The target was a protein containing an IS200-like transposase domain. The site of interest lay mainly on its β-strands, with neighboring helix and loop residues.

Target sequence: MFITCNSLQNGRNFTATIHQWKQCLTDNRCKDIIIECLQSMVHNKQLELNAFAIMNNHVHIIWQPLGVYPPAQIHSFFTNFTGKQIKNILALHQPTLLEELRFKNLNRVYQIWK

Starting minibinder, 71 residues: MERLIEAVLRAFRALLNGESDERVIDLMFDVLREARKNPHASREEVLAEAYRKGEERGMDLSGIVFYFAIR

Backbone model:
């Protein structure tokens, strides 16, 4: 098996997909969480944002991590922050969909992003 | 029998993410390149151009939220 580094080598393209391709982002409040996270990251000078497309089950972002922030740290911050906030929205408004994302052996532990 | 199952999984996977993902990414880069040639275009004009280009390419952009940095 070869681990591809295309996302790291291309630096500018980031793709995040909802676990199991579930349509978790249909609710605009979930899309707003993604936008607000990106705005905060730009404000905090963590990245320069060029473009994004938010679909109902994944996102494409063209960004450039800035300064001392390694790309992996930027990726983890985005997925951890938005994953937590999206989980909270789904718990209130689509709990059946959220339950489909629960880790089998753990109570109330959900995987939002692949 | 494994070949049939594999072909179904390949088709299902392509339907879910592969080709449409690449088309959306290509659209985004094309729109950014054009916006750089026309630095006076507003954010709204760049966004309208993205939807126009997507329609020309036969893409279903419903439910997609775009953003393009002007500078």
């Amino acid at each position: 098996m070869f681990i591809t580094c295309n996302s790291l080598q291309n630096g500018r393209n980031f793709t995040a997909t909802i676990h199991q391709w579930k349509q978790c982002l249909t609710d605009n409040r979930c899309k707003d969480i993604i936008i607000e996270c990106l705005q905060s990251m730009v404000h905090n000078k963590q990245l320069e944002l060029n473009a994004f497309a938010i679909m109902n089950n994944h996102v494409h972002i063209i960004w450039q991590p800035l300064g001392v922030y390694p790309p992996a740290q930027i990726h983890s911050f985005f997925t951890n922050f938005t994953g937590k906030q999206i989980k909270n929205i789904l718990a209130l408004h689509q709990p059946t969909l959220l339950e489909e994302l629960r880790f089998k052996n753990l109570n109330r532990v959900y995987q939002i992003w692949k | 029998m494994e070949r049939l199952i594999e072909a179904v999984l390949r088709a299902f996977r392509a339907l879910l993410n592969g080709e449409s993902d690449e088309r959306v990414i290509d659209l985004m880069f094309d729109v950014l390149r054009e916006a750089r040639k026309n630095p006076h275009a507003s954010r709204e004009e760049v966004l309208a151009e993205a939807y126009r280009k997507g329609e020309e390419r036969g893409m279903d952009l419903s439910g997609i939220v775009f953003y393009f940095a002007i500078r």

Every structure and binding effect described here was computed, so each is an informed guess and none is a measurement. Each mutant was made from the best binder so far, the incumbent, and compared with it. The starting design had no reliable pose on the target.

## Mutant 1: I64H

I64H was predicted to destabilize the complex. It put a polar ring in place of a hydrophobic side chain in the loop before the binder's strand. Neither version could be placed reliably on the target, so no particular contact could be blamed.

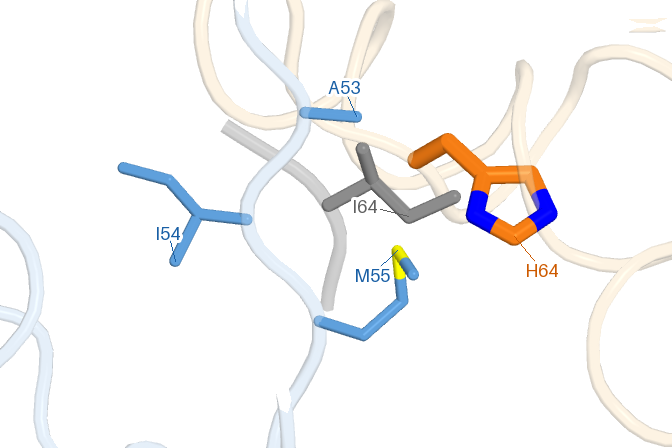
I64H near target A53, I54 and M55, with the old side chain gray, the new one orange and target residues blue. Throughout, dashed lines are the polar contacts of just the one model drawn; some don't hold up in repeat predictions, and the text doesn't count them.

## Mutant 2: F66L/Y67T

F66L/Y67T was a probable impairment. Two adjacent aromatic rings on the binder's strand gave way to smaller side chains. Lost packing surface was a plausible cause, but the pose remained uncertain and the two effects could not be separated.

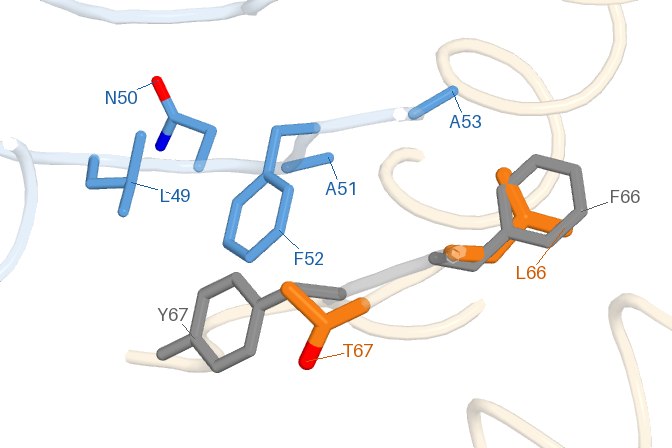
F66L and Y67T beside target L49 through A53.

## Mutant 3: V65A/F68Y

Carrying V65A/F68Y, the binder was expected to attach less firmly. Alanine is less suited to a strand than β-branched valine, while tyrosine adds a hydroxyl to the ring. With no trustworthy pose, either replacement could have been responsible.

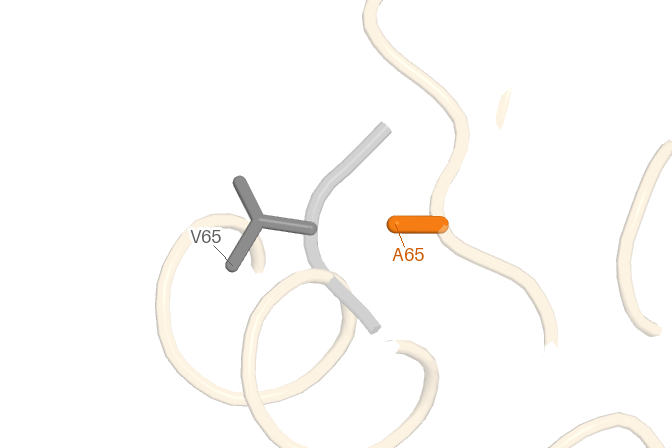
V65A, with the old binder laid onto the new pose and no target residue close enough to draw.

## Mutant 4: F66I

Swapped into the incumbent, F66I impaired predicted binding. Isoleucine is hydrophobic and favors strands, so those properties alone seemed insufficient at binder position 66. A preference for the aromatic ring would also fit the earlier leucine mutant, though no dependable contacts confirmed it.

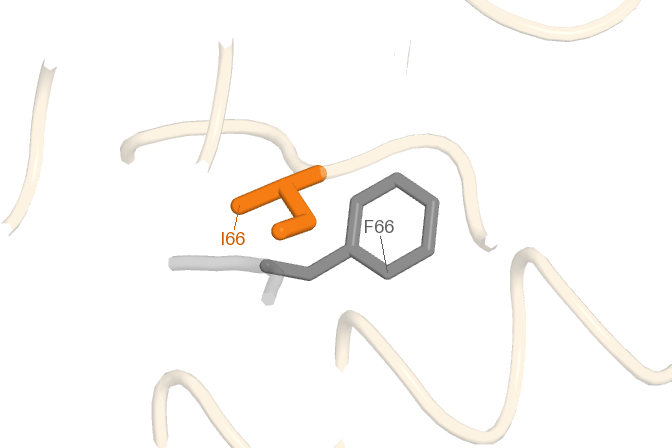
F66I, with the old binder overlaid on the new pose and no target residue within drawing range.

## Mutant 5: Y67E

Following Y67E, the modelled complex showed impaired binding. This replacement changed binder position 67 alone, exchanging a broad aromatic face for a negative charge. The tyrosine appeared useful, although its partners were still unresolved.

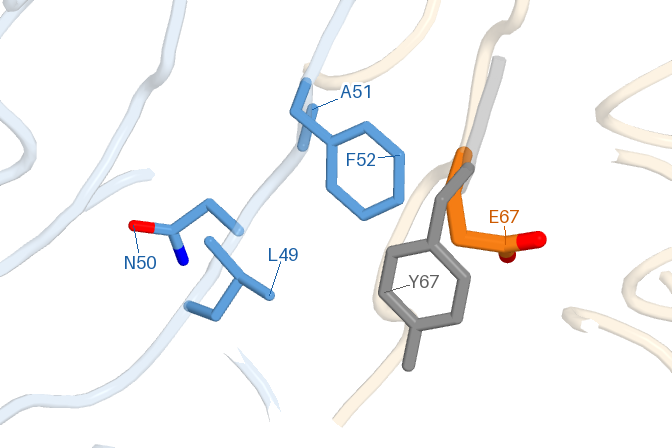
Y67E beside target L49, N50, A51 and F52.

## Mutant 6: Y67H/A69L

The predicted effect of Y67H/A69L on binding was detrimental. The binder's strand received a smaller, more polar ring, and the following loop a bulkier side chain. Again no settled pose was available to explain the result.

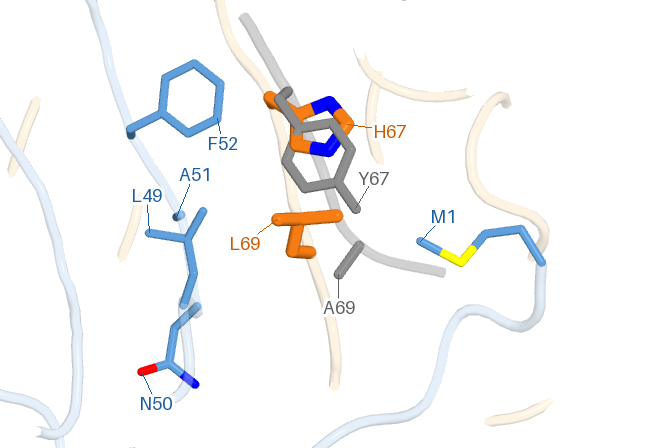
Y67H and A69L with target M1 and L49 through F52.

## Mutant 7: V24L/M28T

V24L/M28T destabilized the computed complex. Both replacements lay in the binder's second helix. Threonine is shorter and more polar than methionine and less favorable in helices, which may have mattered, but the placement was too uncertain to tell.

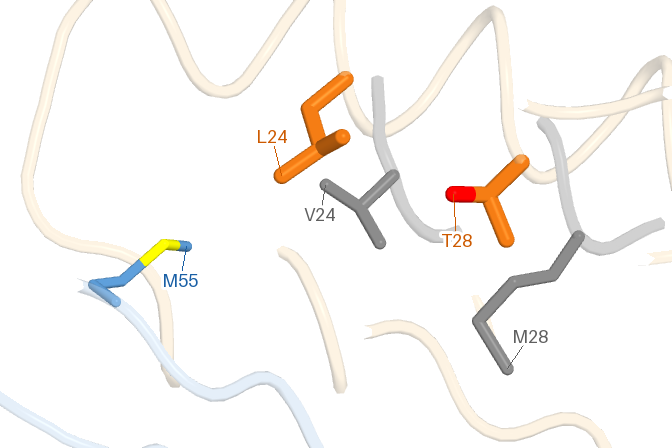
V24L and M28T near target M55, with the old binder laid onto the new pose.

## Mutant 8: F66I/A69Y

For F66I/A69Y, the prediction was weaker binding. F66I had already been unfavorable alone, and a tyrosine in the loop after the binder's strand did not rescue it or settle the pose. The starting design remained the incumbent.

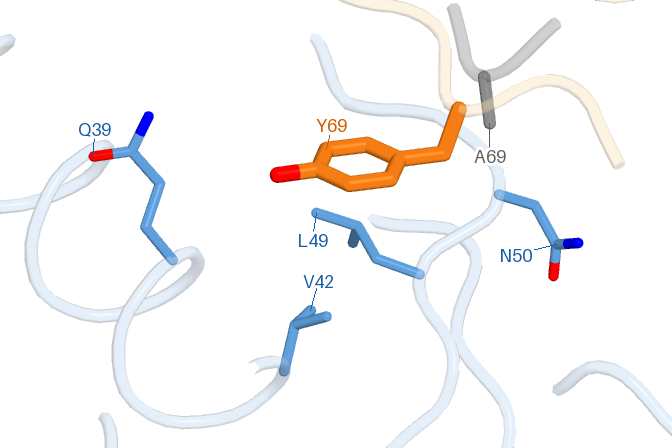
A69Y with target Q39, V42, L49 and N50.

## Mutant 9: V8I/H40G

Carrying V8I/H40G, the binder was predicted to attach more firmly, and it became the incumbent. Its interface could now be read, yet neither I8 in its first helix nor G40 in a loop made steady contact with the target.

The contacts therefore did not explain the gain. Isoleucine might have filled the binder's core better, or glycine might have eased a turn, but neither was tested alone.

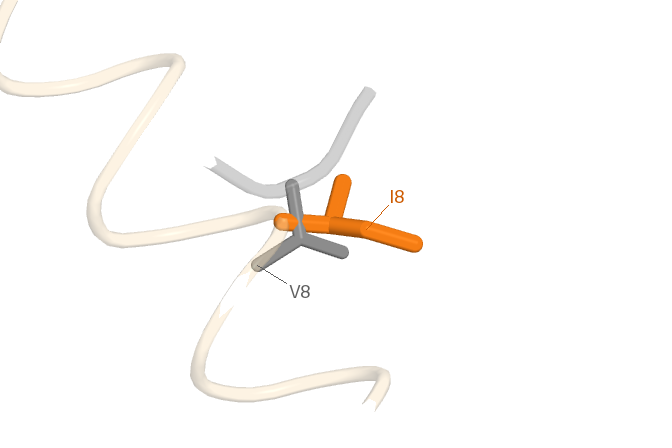
V8I, with the old binder overlaid on the new pose and no target residue near enough to show.

## Mutant 10: R36Y/L61V

Introduced into the incumbent, R36Y/L61V greatly boosted predicted binding, and both replacements were kept. In the binder's second helix, R36 had only grazed target C5, N6 and S7. Y36 lay against all three and target L8, and hydrogen-bonded to target N50. Binder loop position 61 had no lasting target contact before or after.

Elsewhere, binder F29 gained contact with target L8. Binder Y67 left target L49, reached target M1 and formed a hydrogen bond to the backbone of target I3. A ring for packing with a hydroxyl for bonding offered a plausible advantage at position 36, although an indirect contribution from V61 remained possible.

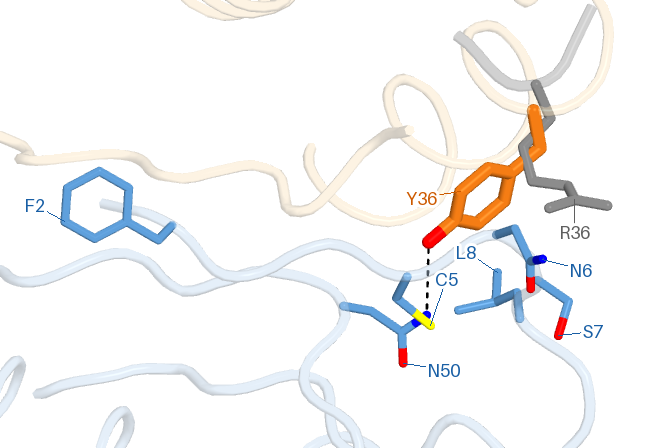
R36Y among target F2, C5, N6, S7, L8 and N50.

## Mutant 11: M28R/R43L

Following M28R/R43L, the complex showed severely impaired binding in the prediction. Binder M28 had nestled against target A51, F52, A53, H60 and I62, whereas binder R43, in the third helix, had merely brushed the target's first four residues. The mutant no longer had a reliable pose. Forcing a charge into methionine's largely nonpolar patch was the likelier cause, though the pairing left that unproven.

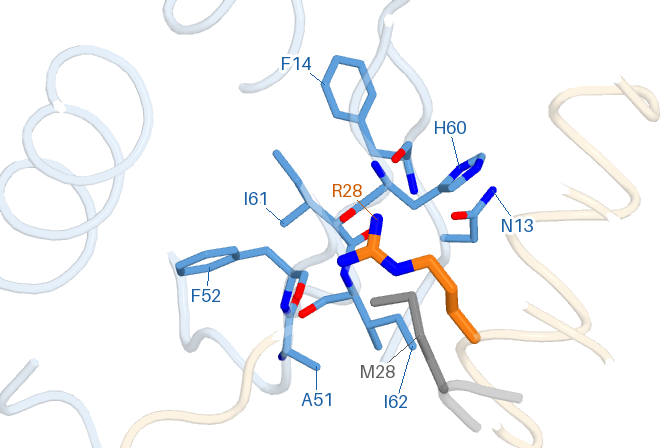
M28R laid onto the earlier design's pose, with target residues including A51, F52, H60 and I62.

## Mutant 12: R33K/Y36M

The computed effect of R33K/Y36M on binding was strongly detrimental. Binder K33 rested against target L8, which R33 had only skimmed. However, binder M36 kept only target L8, giving up the tyrosine's contacts with C5, N6 and S7 and its hydrogen bond to N50.

The pose also shifted. Binder Y67 regained target L49 but lost its bond to target I3, while binder L32 and A69 parted from target I62 and T4, respectively. Flexible methionine may have been a poor substitute for the ring and hydroxyl.

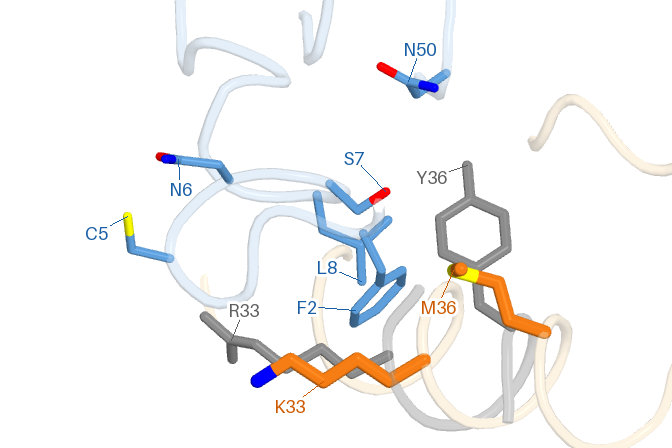
R33K and Y36M with target F2, C5 through L8, and N50.

## Mutant 13: L32F/Y67R

L32F/Y67R was predicted to destabilize the complex greatly. Binder L32 had fitted against target L8, N50, A51 and I62. Binder Y67 had contacted target M1 and F52, bonded to the I3 backbone and paired its own backbone with that of F52. No dependable pose survived. Phenylalanine may have crowded the leucine's space, arginine may have suited the nonpolar neighbors poorly, or both.

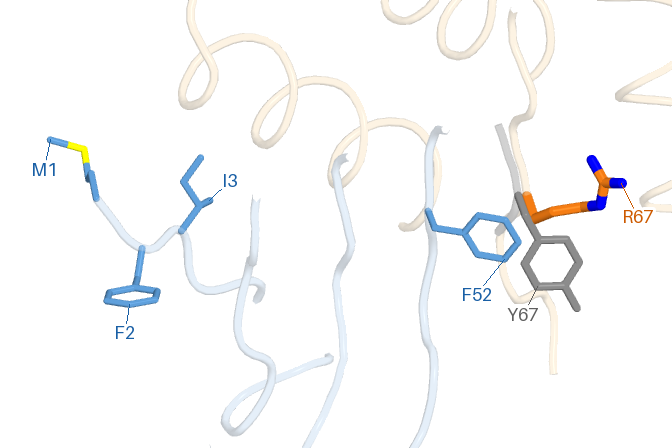
Y67R with target M1, F2, I3 and F52.

## Mutant 14: Y36H

Y36H was a probable impairment. The binder's histidine still packed against target C5 and L8 and added T4, but it lost N6, S7 and the hydrogen bond to N50. Binder F29 and L32 lost target L8 and I62, respectively, and binder Y67 traded its bond to target I3 for contact with L49.

This single replacement showed that tyrosine mattered in this incumbent. Arginine, methionine and histidine all lacked the bond to target N50, suggesting that tyrosine's reach and hydroxyl were useful.

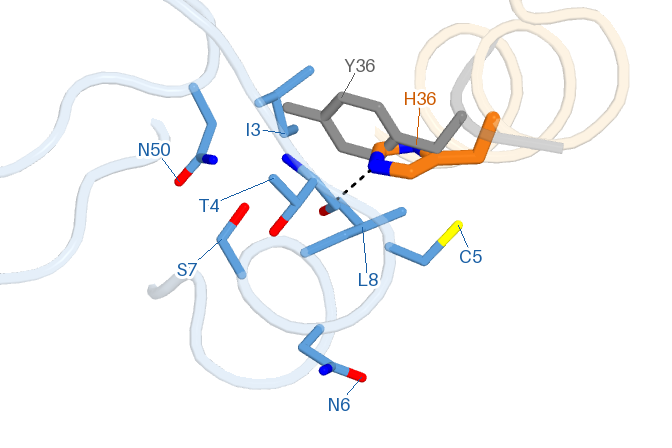
Y36H with target I3 through L8 and N50.

## Mutant 15: K53L

With K53L, the binder was expected to attach more firmly, and this mutant became the incumbent. Position 53, in the binder's third helix, made no steady target contact as either residue, but the pose moved. Binder L15 gained target A53 and M55, and the backbone of binder G63 hydrogen-bonded to target K31. Binder N17 left target W21, and binder D21 lost hydrogen bonds to target H58 and H60.

The benefit was presumably indirect, perhaps arising from altered packing among the binder's helices.

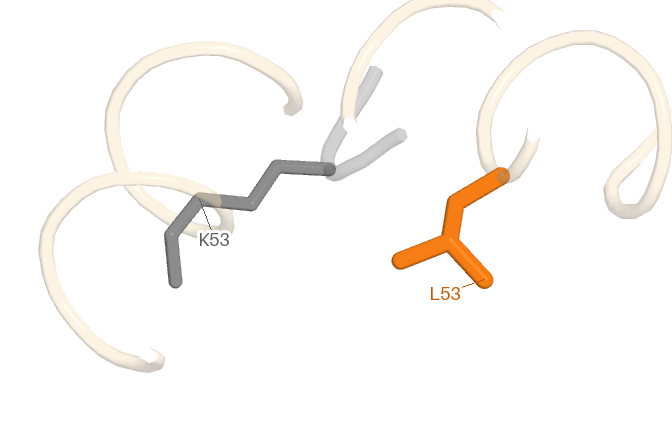
K53L, with the old binder laid onto the new pose and no target residue close enough to draw.

## Mutant 16: L15F/V65F

Swapped into the incumbent, L15F/V65F impaired modelled binding. In the binder's first helix, F15 touched the same target residues as leucine, A53 and M55. On its strand, F65 kept the packing and backbone bond with target I54 but exchanged target K31 for I35 and F52. Binder F66 also reached target F52.

Meanwhile, binder D21 and I25 lost their packing against target H60, and binder M28 lost target A53. The added bulk may have improved strand contact at the expense of the second helix.

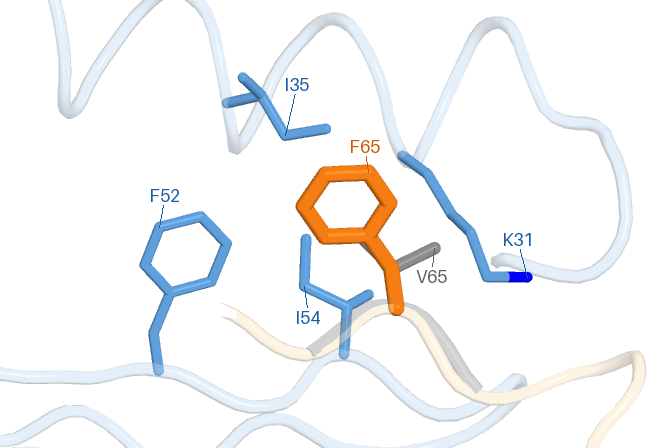
V65F with target K31, I35, F52 and I54.

## Mutant 17: G63T

Following G63T, predicted binding was essentially unchanged, and the incumbent stayed. The binder's loop glycine had made a backbone hydrogen bond to target K31, whereas threonine only lightly touched target K31, I54, M55 and N56. Those touches may have offset the lost bond, or the bond may have contributed little.

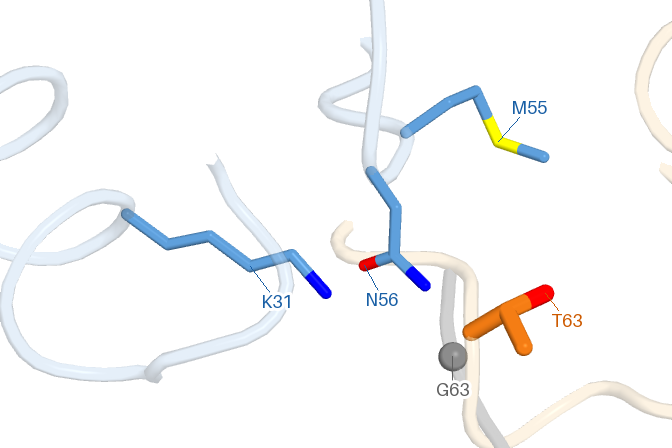
G63T beside target K31, M55 and N56.

## What the target wanted

The best design was mutant 15, carrying V8I/R36Y/H40G/K53L/L61V. It had a confidently modelled interface and was predicted to bind far better than the start.

Final sequence: MERLIEAILRAFRALLNGESDERVIDLMFDVLREAYKNPGASREEVLAEAYRLGEERGMDVSGIVFYFAIR

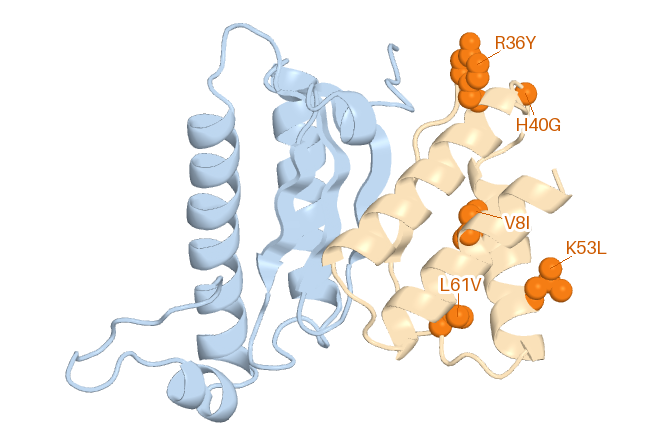
The final complex, with the target pale blue, the binder pale orange and side chains that differ from the start as orange spheres.

The predictions favored a binder that paired a strand with the target and laid a helix against it. Binder V65, Y67 and A69 made backbone hydrogen bonds with target I54, F52 and N50, respectively. Single replacements supported a hydrophobic I64 and aromatic F66 and Y67 on the binder, which finally met target M55, A53 and L49 through F52, respectively. Valine at binder position 65 was supported only by paired replacements.

On the binder's second helix, nonpolar V24, I25, M28, F29 and L32 covered a patch including target L8, A51, A53, H60 and I62. Binder D21 added a hydrogen bond to target H19, and binder L15 covered target A53 and M55. Tyrosine was the preferred residue tried at binder position 36, although it was not among the main contacts after the last pose shift.

The predictions disfavored shrinking the aromatics at binder positions 66 and 67, and mutants that put charge at 28 or 67 or extra bulk at 15, 32 or 65, though much of that evidence came from pairs. Every accepted mutant included a replacement with no steady target contact, so positions away from the interface also deserved attention.